Interviewer: Which surface does this nanobody cover on its target, the PRC-barrel domain-containing protein from Sorangium cellulosum?

The target sequence is: MRLTYEQDVRGHSVVDAEGSVIGEVEQLYLDSESMRLAGLRIKLRSEAAEVLGVQHGLFRAGFLDVPAEAIQSLGQAVVLRIQARTLLTPPVSGRPGSPS

The starting nanobody is: EVQLVESGGGLVQPGGSLRLSCTASGMVRNIIAMGWYRQAPGNQRELAATIYDDGNTKYADSVKGRFTISRDKNTVYLQMNSLKPEDTAVYYCHLRELISKEYATSYWGQGTQVTVSS

Co-folded model of the target and the binder:
């Protein structure tokens, strides 16, 4: 079993399924009942926020929440198994960022 | 400059096996993934298998259970068992490197032909 601490992941670059760096890890979310990783908050690069249509500004970063099931790898970078734009299209079930 | 040197392709009968290998030469600092993509004539290049730097793997549904990807340092291997005519394609080694906090890049091999034919 491999263990990873939040401080080993925060600030790591996030790469989406298309291979683009979209931002860096801002925060981890845990499921308080299971203590499993529930997701990540991504601080988007301004270029990525612009392309994705996420609100951002000169003094305010854009953010994107990623559910744990969208994560392919937690290594030197966080690699997503889906394109970032898929996370902005609400799933019919109402769960954020469900892969299509 | 990073170069990917592939080997192991060839002609094999259905049900046969092949093992592809690919070694990255040159200075590569932050490999985040190595793997194989394939392209059959008239089709788009598609993922066959990838192994990430945390040991996780991803396979196309069409090869799952028959192909096994593994990595040893700068060399990636693809063991292909129970080969089918549908597996006929040019297989390209792929390496993804994080070159800065804001940019990742990909490197591709020249491709090796795999032909499954009776």
């Amino acid at each position: 079993m491999r263990l990873t601490y939040e401080q080993d992941v925060r600030g790591h670059s996030v790469v989406d399924a298309e291979g683009s760096v979209i931002g860096e890890v801002e925060q981890l979310y845990l499921d308080s009942e299971s203590m499993r990783l529930a997701g990540l908050r991504i601080k988007l690069r301004s270029e990525a926020a612009e392309v994705l249509g996420v609100q951002h500004g000169l003094f305010r970063a854009g953010f994107l929440d990623v559910p744990a099931e969208a994560i392919q790898s937690l290594g030197q970078a966080v690699v997503l198994r889906i394109q970032a734009r898929t996370l902005l299209t609400p799933p019919v079930s109402g769960r954020p960022g469900s892969p299509s | 400059e990073v170069q990917l040197v592939e080997s192991g392709g060839g002609l094999v009968q259905p049900g046969g096996s092949l093992r592809l290998s690919c070694t990255a030469s040159g200075m590569v600092r932050n490999i985040i993934a190595m793997g194989w993509y394939r392209q059959a004539p008239g089709n788009q290049r598609e993922l066959a298998a990838t192994i990430y730097d945390d040991g996780n793997t991803k396979y196309a549904d069409s090869v799952k259970g028959r192909f096994t990807i593994s990595r040893d340092k700068n060399t990636v291997y693809l063991q292909m068992n129970s080969l089918k005519p549908e597996d006929t394609a040019v297989y390209y080694c792929h390496l993804r490197e994080l070159i800065s906090k804001e940019y990742a890049t990909s490197y591709w091999g020249q491709g090796t032909q795999v032909t499954v034919s009776s």

Designer: It covers a patch of strands and adjoining loops. The binder's CDR2 loop lies along target residues Q72 to Q76, CDR1 reaches target Q76, and CDR3 meets target S13, G19, E24 and R45. Numbering runs sequentially along each chain, with no antibody scheme. All structures and binding effects here come from computation rather than measurement.

Interviewer: Each mutant builds on the best design so far. What happens with the binder swaps Y52V, D53L and K58Y?

Designer: Y52 rests against target Q72, S73 and V79, D53 contacts target G75 and hydrogen-bonds to Q76, and K58 leans on target Q72. The mutant is expected to be a weaker binder. It has no reliable pose, so losing the ring or the hydrogen bonds is only a possible cause.

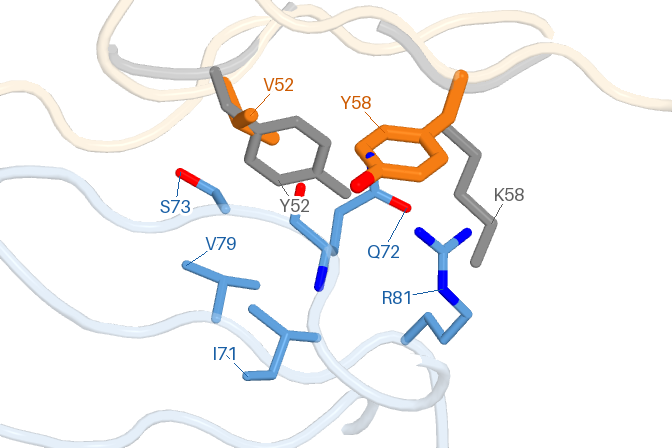
K58Y and Y52V are shown near target Q72, S73 and V79, with old side chains gray, new ones orange and target residues blue. The close-ups each come from a single predicted structure, whose polar contacts are dashed; the discussion ignores those that don't recur across predictions.

Interviewer: What about I31H, L98N and Y103M?

Designer: The backbone of I31 bonds to target Q76, L98 sits against target S13, and Y103 grazes target V21. A much weaker binder is expected, and its placement is uncertain. Replacing two hydrophobic side chains with polar ones may disturb the loops, but the effects cannot be separated.

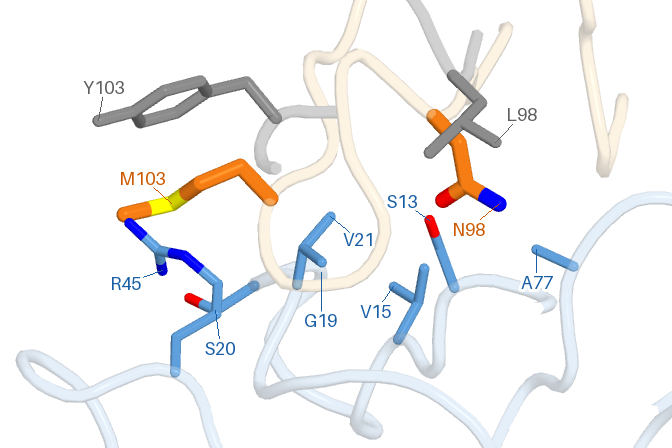
Y103M and L98N appear beside target S13, V15 and V21.

Interviewer: And Y52I alone?

Designer: That replaces the ring lying across target Q72, S73 and V79. This mutant is expected to bind much more weakly. No clear pose emerges, but a branched aliphatic side chain probably cannot cover that strand surface as a flat ring does.

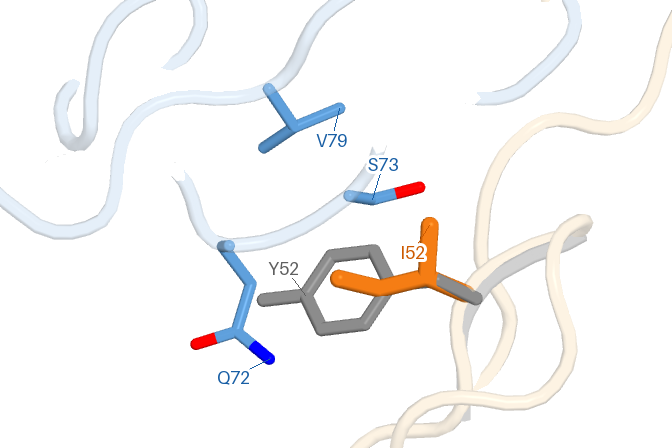
Y52I is drawn with target Q72, S73 and V79.

Interviewer: What does R96S do in CDR3?

Designer: R96 lies against target G19, in a loop. With serine there, the prediction is a much weaker binder. Its contacts are uncertain, though serine may simply be too short to reach that loop.

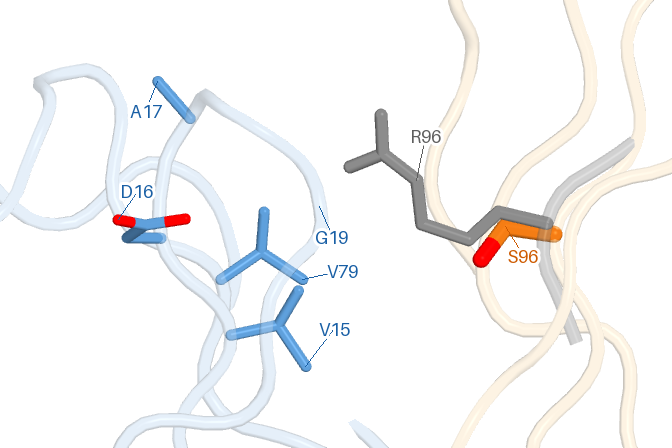
R96S is shown near target V15, D16 and G19.

Interviewer: And R96N, at the same position?

Designer: Again the swap removes the arginine resting on target G19. This mutant is expected to be a stronger binder, and it becomes the best design so far. N96 hydrogen-bonds to the backbone of target G19. Glycine has no side chain to shield its backbone, and asparagine's amide seems to have suitable reach and chemistry to use that opening.

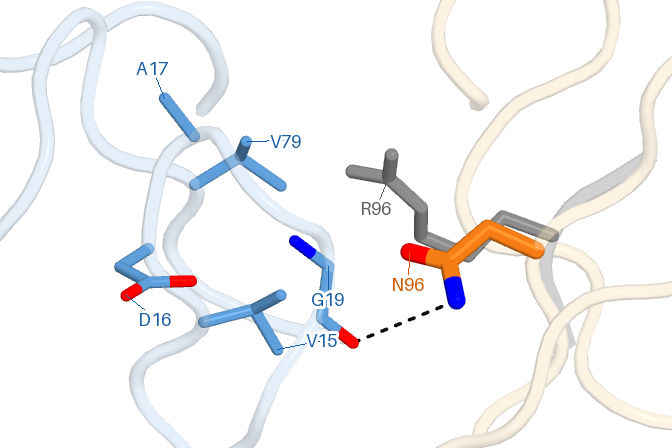
R96N appears with target V15, D16 and G19.

Interviewer: With N96 carried forward, how do T57L, N96L and S100T fare?

Designer: N96 holds that backbone bond, while T57 and S100 only brush target Q72 and S13, respectively. Together the swaps are expected to give a much weaker binder, with no dependable pose. Leucine's side chain cannot hydrogen-bond, which makes N96L a plausible but unisolated cause.

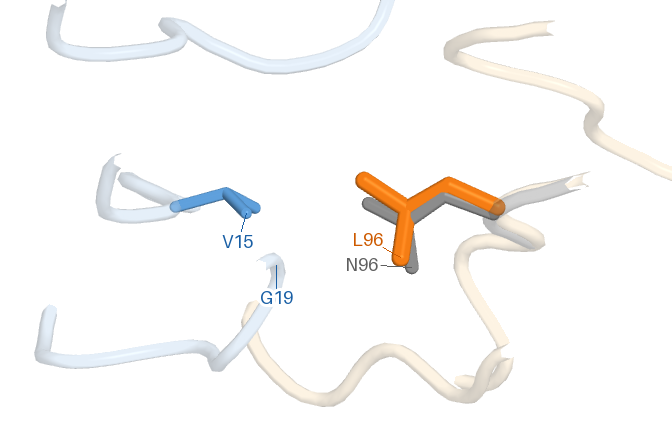
N96L is shown beside target V15 and G19.

Interviewer: What about N96D by itself?

Designer: The amide bonded to target G19 becomes a carboxylate of similar size. A weaker binder is expected. D96 keeps no steady contact with the target, which suggests that the site needs a hydrogen-bond donor, something charged aspartate lacks.

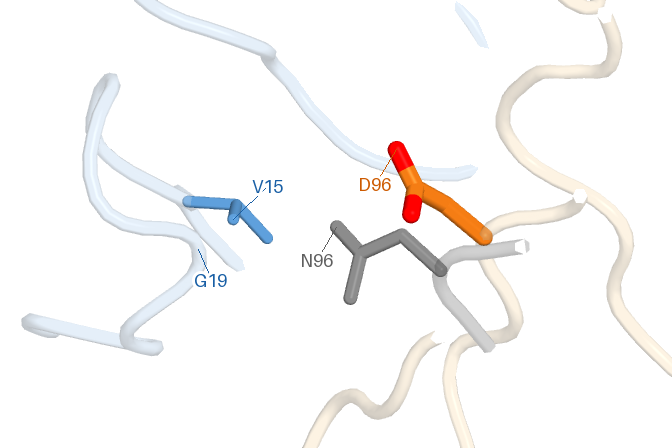
N96D is drawn near target V15 and G19.

Interviewer: How does D53E compare?

Designer: D53 nestles against target G75 and Q76, bonding to both the backbone and side chain of Q76. Predicted binding is about the same, so the swap is not kept. E53 retains the packing and backbone bond but loses the side-chain bond, while binder K58 gains a bond to the backbone of target R81. Those changes may offset each other.

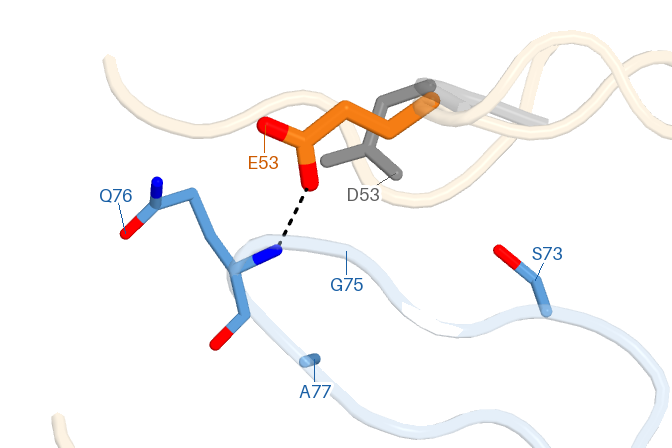
D53E appears alongside target G75 and Q76.

Interviewer: What comes of N30S, S100T and Y103N?

Designer: The original residues make only glancing contact with target Q76, S13 and V21, respectively. The mutant is expected to be a weaker binder. S30 and T100 stay marginal, and the backbone of N103 bonds to target S13. The pose shifts, bringing binder I32 against target V15 and A77 and letting binder Y37 bond to the backbone of target E18. However, binder Y52 leaves target S73, and binder D53 loses target G75 and its bond to the Q76 backbone. The gains apparently fail to repay that loosening of CDR2.

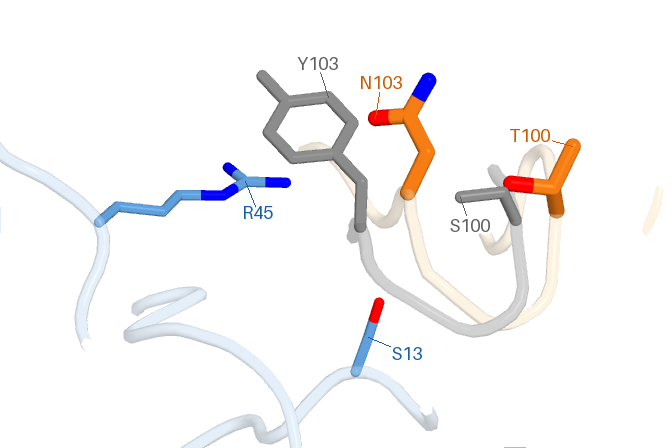
Y103N and S100T are shown with target S13 and R45, the old binder overlaid on the new pose.

Interviewer: And Y52L, N56Q and E102Q?

Designer: Y52 covers target Q72, S73 and V79, and N56 bonds to the backbone of that Q72. E102 lies against target R45 and bonds to it through its own backbone. The expectation is a much weaker binder, without a trustworthy pose. Losing the ring would fit the Y52I result, though the other swaps may contribute.

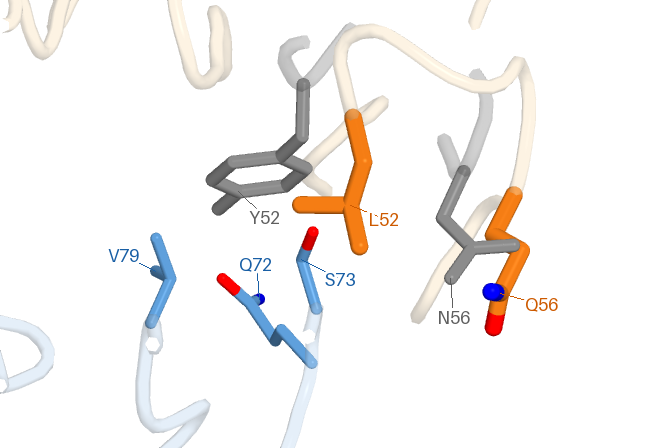
Y52L and N56Q appear near target Q72, S73 and V79.

Interviewer: What happens with R29P, D54S and A104F?

Designer: D54 fits against target S73 and L74 and hydrogen-bonds to both. R29 skims target Q76, and A104 skims target G19 and V21. This combination is expected to bind much more weakly and cannot be placed reliably. Serine might lose aspartate's bonds, proline might distort CDR1, or phenylalanine might crowd the interface.

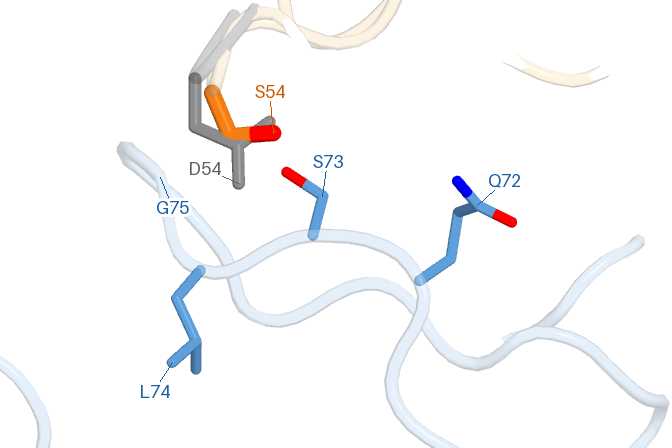
D54S is drawn beside target S73 and L74.

Interviewer: How about N56G, N96G and L98E?

Designer: N56 and N96 bond to the target backbone at Q72 and G19, and L98 touches target S13. A much weaker binder is predicted, with its pose unresolved. Glycines cannot supply those side-chain bonds, and a charge in place of leucine may add to the cost.

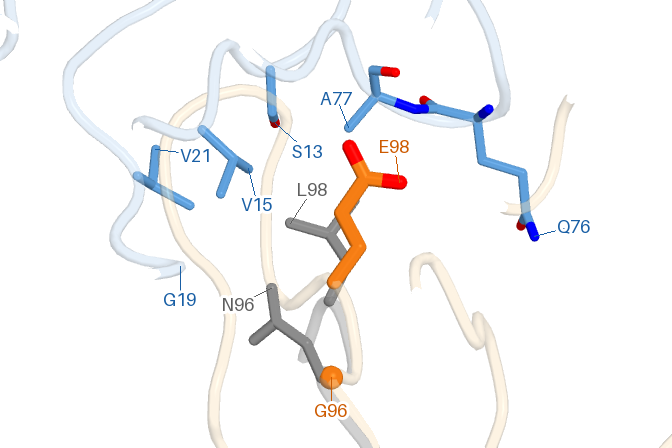
L98E and N96G are shown with target S13, V15 and G19.

Interviewer: What does N30L do alone?

Designer: N30 makes only slight contact with target Q76. Binding is expected to be essentially unchanged, so N30 stays. L30 settles against that glutamine, but binder D53 loses its packing and side-chain bond there. One contact seems to be traded for another.

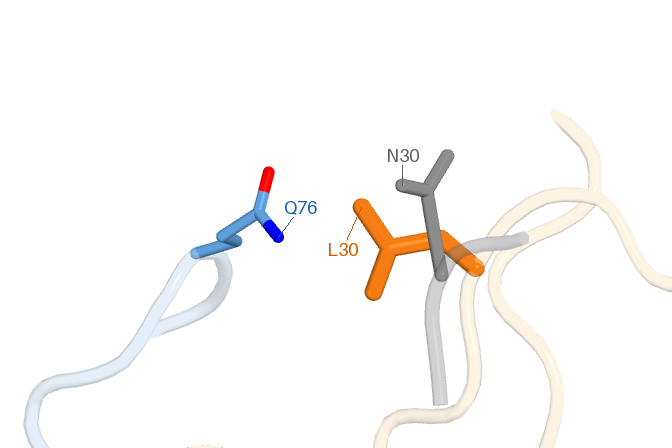
N30L appears next to target Q76.

Interviewer: And Y52F, N56M and A104R?

Designer: Y52 spans target Q72, S73 and V79, N56 bonds to the target's Q72 backbone, and A104 grazes target G19 and V21. The mutant is expected to be a much weaker binder, and no convincing pose is found. Keeping a ring at 52 is not enough in this combination, but that does not establish a need for tyrosine's hydroxyl.

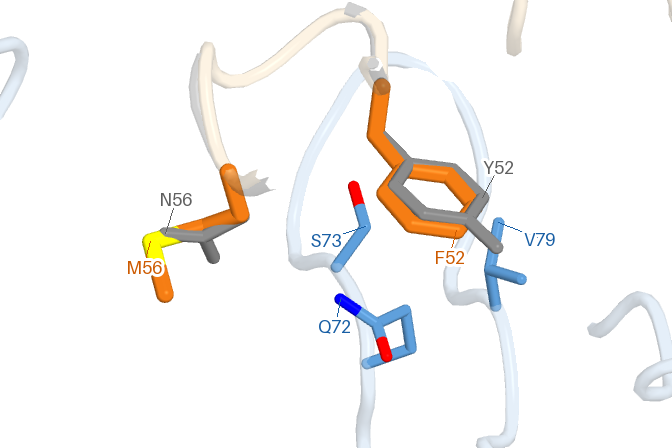
Y52F and N56M are drawn with target Q72, S73 and V79.

Interviewer: What about T57S, K58V and N96L?

Designer: T57 brushes target Q72, K58 rests against it, and N96 bonds to target G19. Much weaker binding is expected. The new contacts are uncertain, but removing the amide at 96 is again a likely contributor, perhaps alongside the shorter side chain at 58.

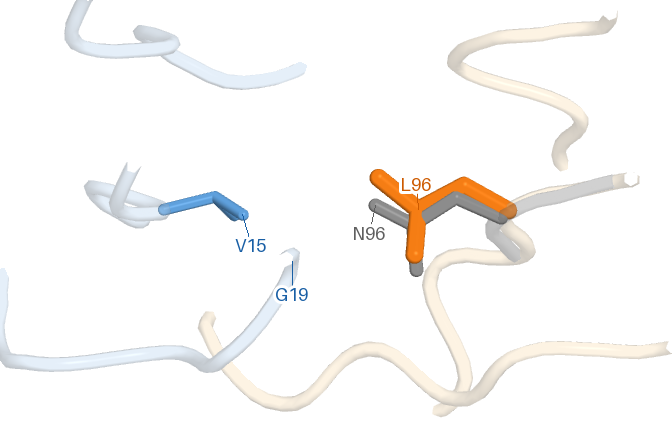
N96L appears with target V15 and G19.

Interviewer: How does the single swap L98I fare?

Designer: L98 sits against target S13. Its isomer is expected to make a much weaker binder. I98 only skims target S13, V15 and A77. Over in CDR2, D53 loses its packing against target Q76, and D54 its bond to target S73. Branching closer to the backbone may change how the whole binder sits.

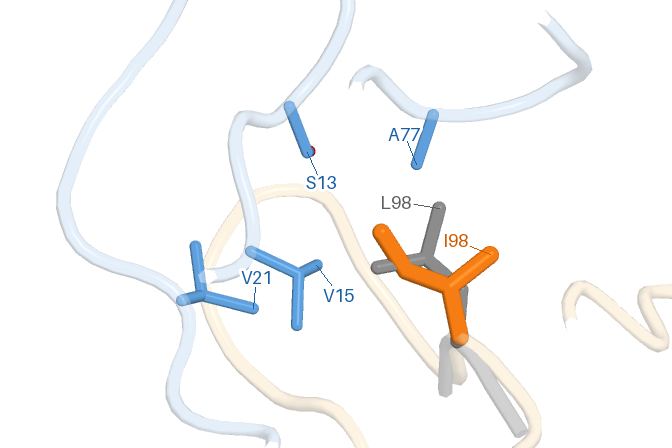
L98I is shown among target S13, V15 and A77.

Interviewer: What follows from R29F, N96L and E102Y?

Designer: R29 lightly touches target Q76, N96 bonds to target G19, and E102 contacts target R45. The prediction is a much weaker binder with no settled pose. Besides losing the amide at 96, it gives up a negative charge beside an arginine, and either could matter.

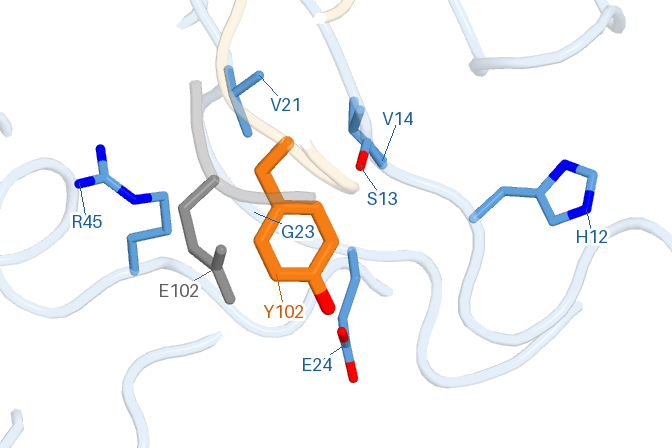
E102Y is drawn near target S13, E24 and R45.

Interviewer: And N96K, L98A and Y103H?

Designer: These CDR3 swaps replace the bond to target G19, the packing against target S13 and a faint contact with target V21. This mutant is also expected to be a much weaker binder, and its position is unclear. Lysine can donate hydrogen bonds but may be too long here, while alanine may leave a gap.

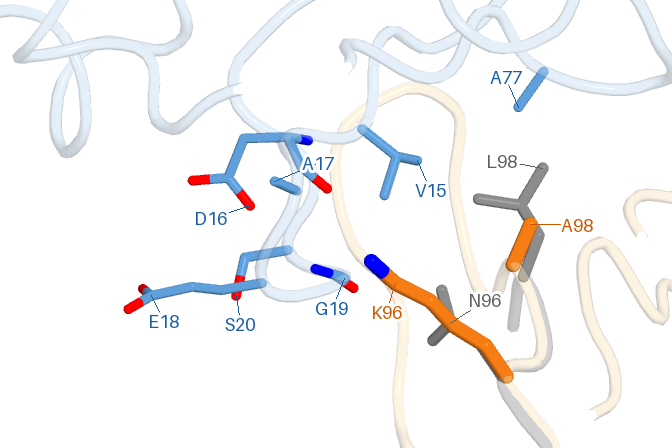
N96K and L98A appear beside target V15, E18 and G19.

Interviewer: What about N56K, T57L and S106N?

Designer: N56 bonds to the backbone of target Q72, T57 grazes the same residue, and S106 has no steady target contact. A stronger binder is expected, so all three swaps are kept. N106 bonds to the backbone of target E18. K56 only brushes target Q72, S73 and L74, L57 stays marginal, and binder D54 loses its bond to target S73. The new bond beside target G19 may outweigh the CDR2 losses, although no mutant isolates it.

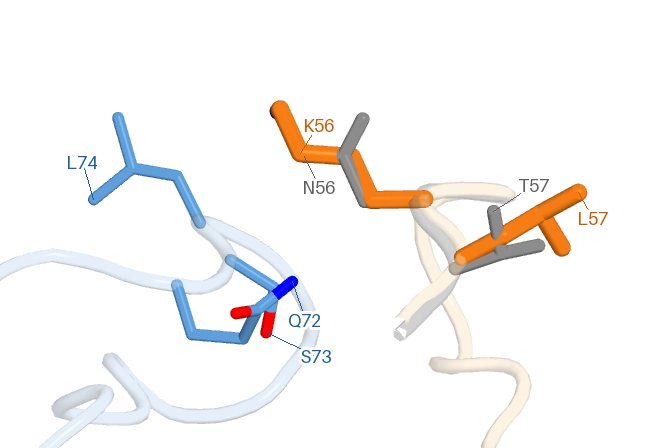
N56K and T57L are shown with target Q72, S73 and L74.

Interviewer: Which design comes out best overall?

Designer: The one carrying N56K, T57L, R96N and S106N. It is expected to be a much stronger binder than the starting nanobody, with moderate confidence in its modelled interface.

Its sequence is: EVQLVESGGGLVQPGGSLRLSCTASGMVRNIIAMGWYRQAPGNQRELAATIYDDGKLKYADSVKGRFTISRDKNTVYLQMNSLKPEDTAVYYCHLNELISKEYATNYWGQGTQVTVSS

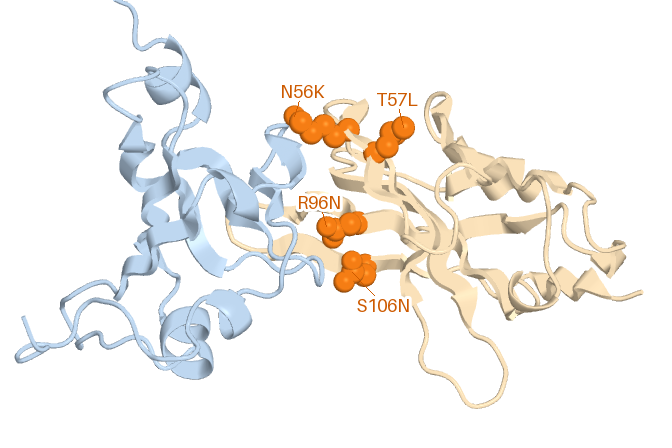
The whole final complex shows the target in pale blue and the binder in pale orange, with side chains that differ from the start as orange spheres.

Interviewer: So what does this target want from a binder?

Designer: The predictions favor polar side chains that reach the target's exposed backbone. The clearest case is binder N96 at target G19, where arginine, serine and aspartate each do worse. Binder N106 bonds to neighboring target E18, though its support comes from a combined mutant.

In CDR2, they favor tyrosine at 52 across target Q72, S73 and V79, and either acidic residue at 53 against target G75 and Q76. Binder D54 holds target S73 and L74, K58 meets target Q72 and R81, and K101 bonds to target G11 and S13, but none of these is tested alone. Binder N30 and I31 add contacts with target Q76.

The predictions argue against aliphatic replacements at 52, losing the amide at 96, and shifting the pose at CDR2's expense. They also favor keeping leucine at 98, even though it is not among the final design's main contacts, because isoleucine alone sharply weakens computed binding.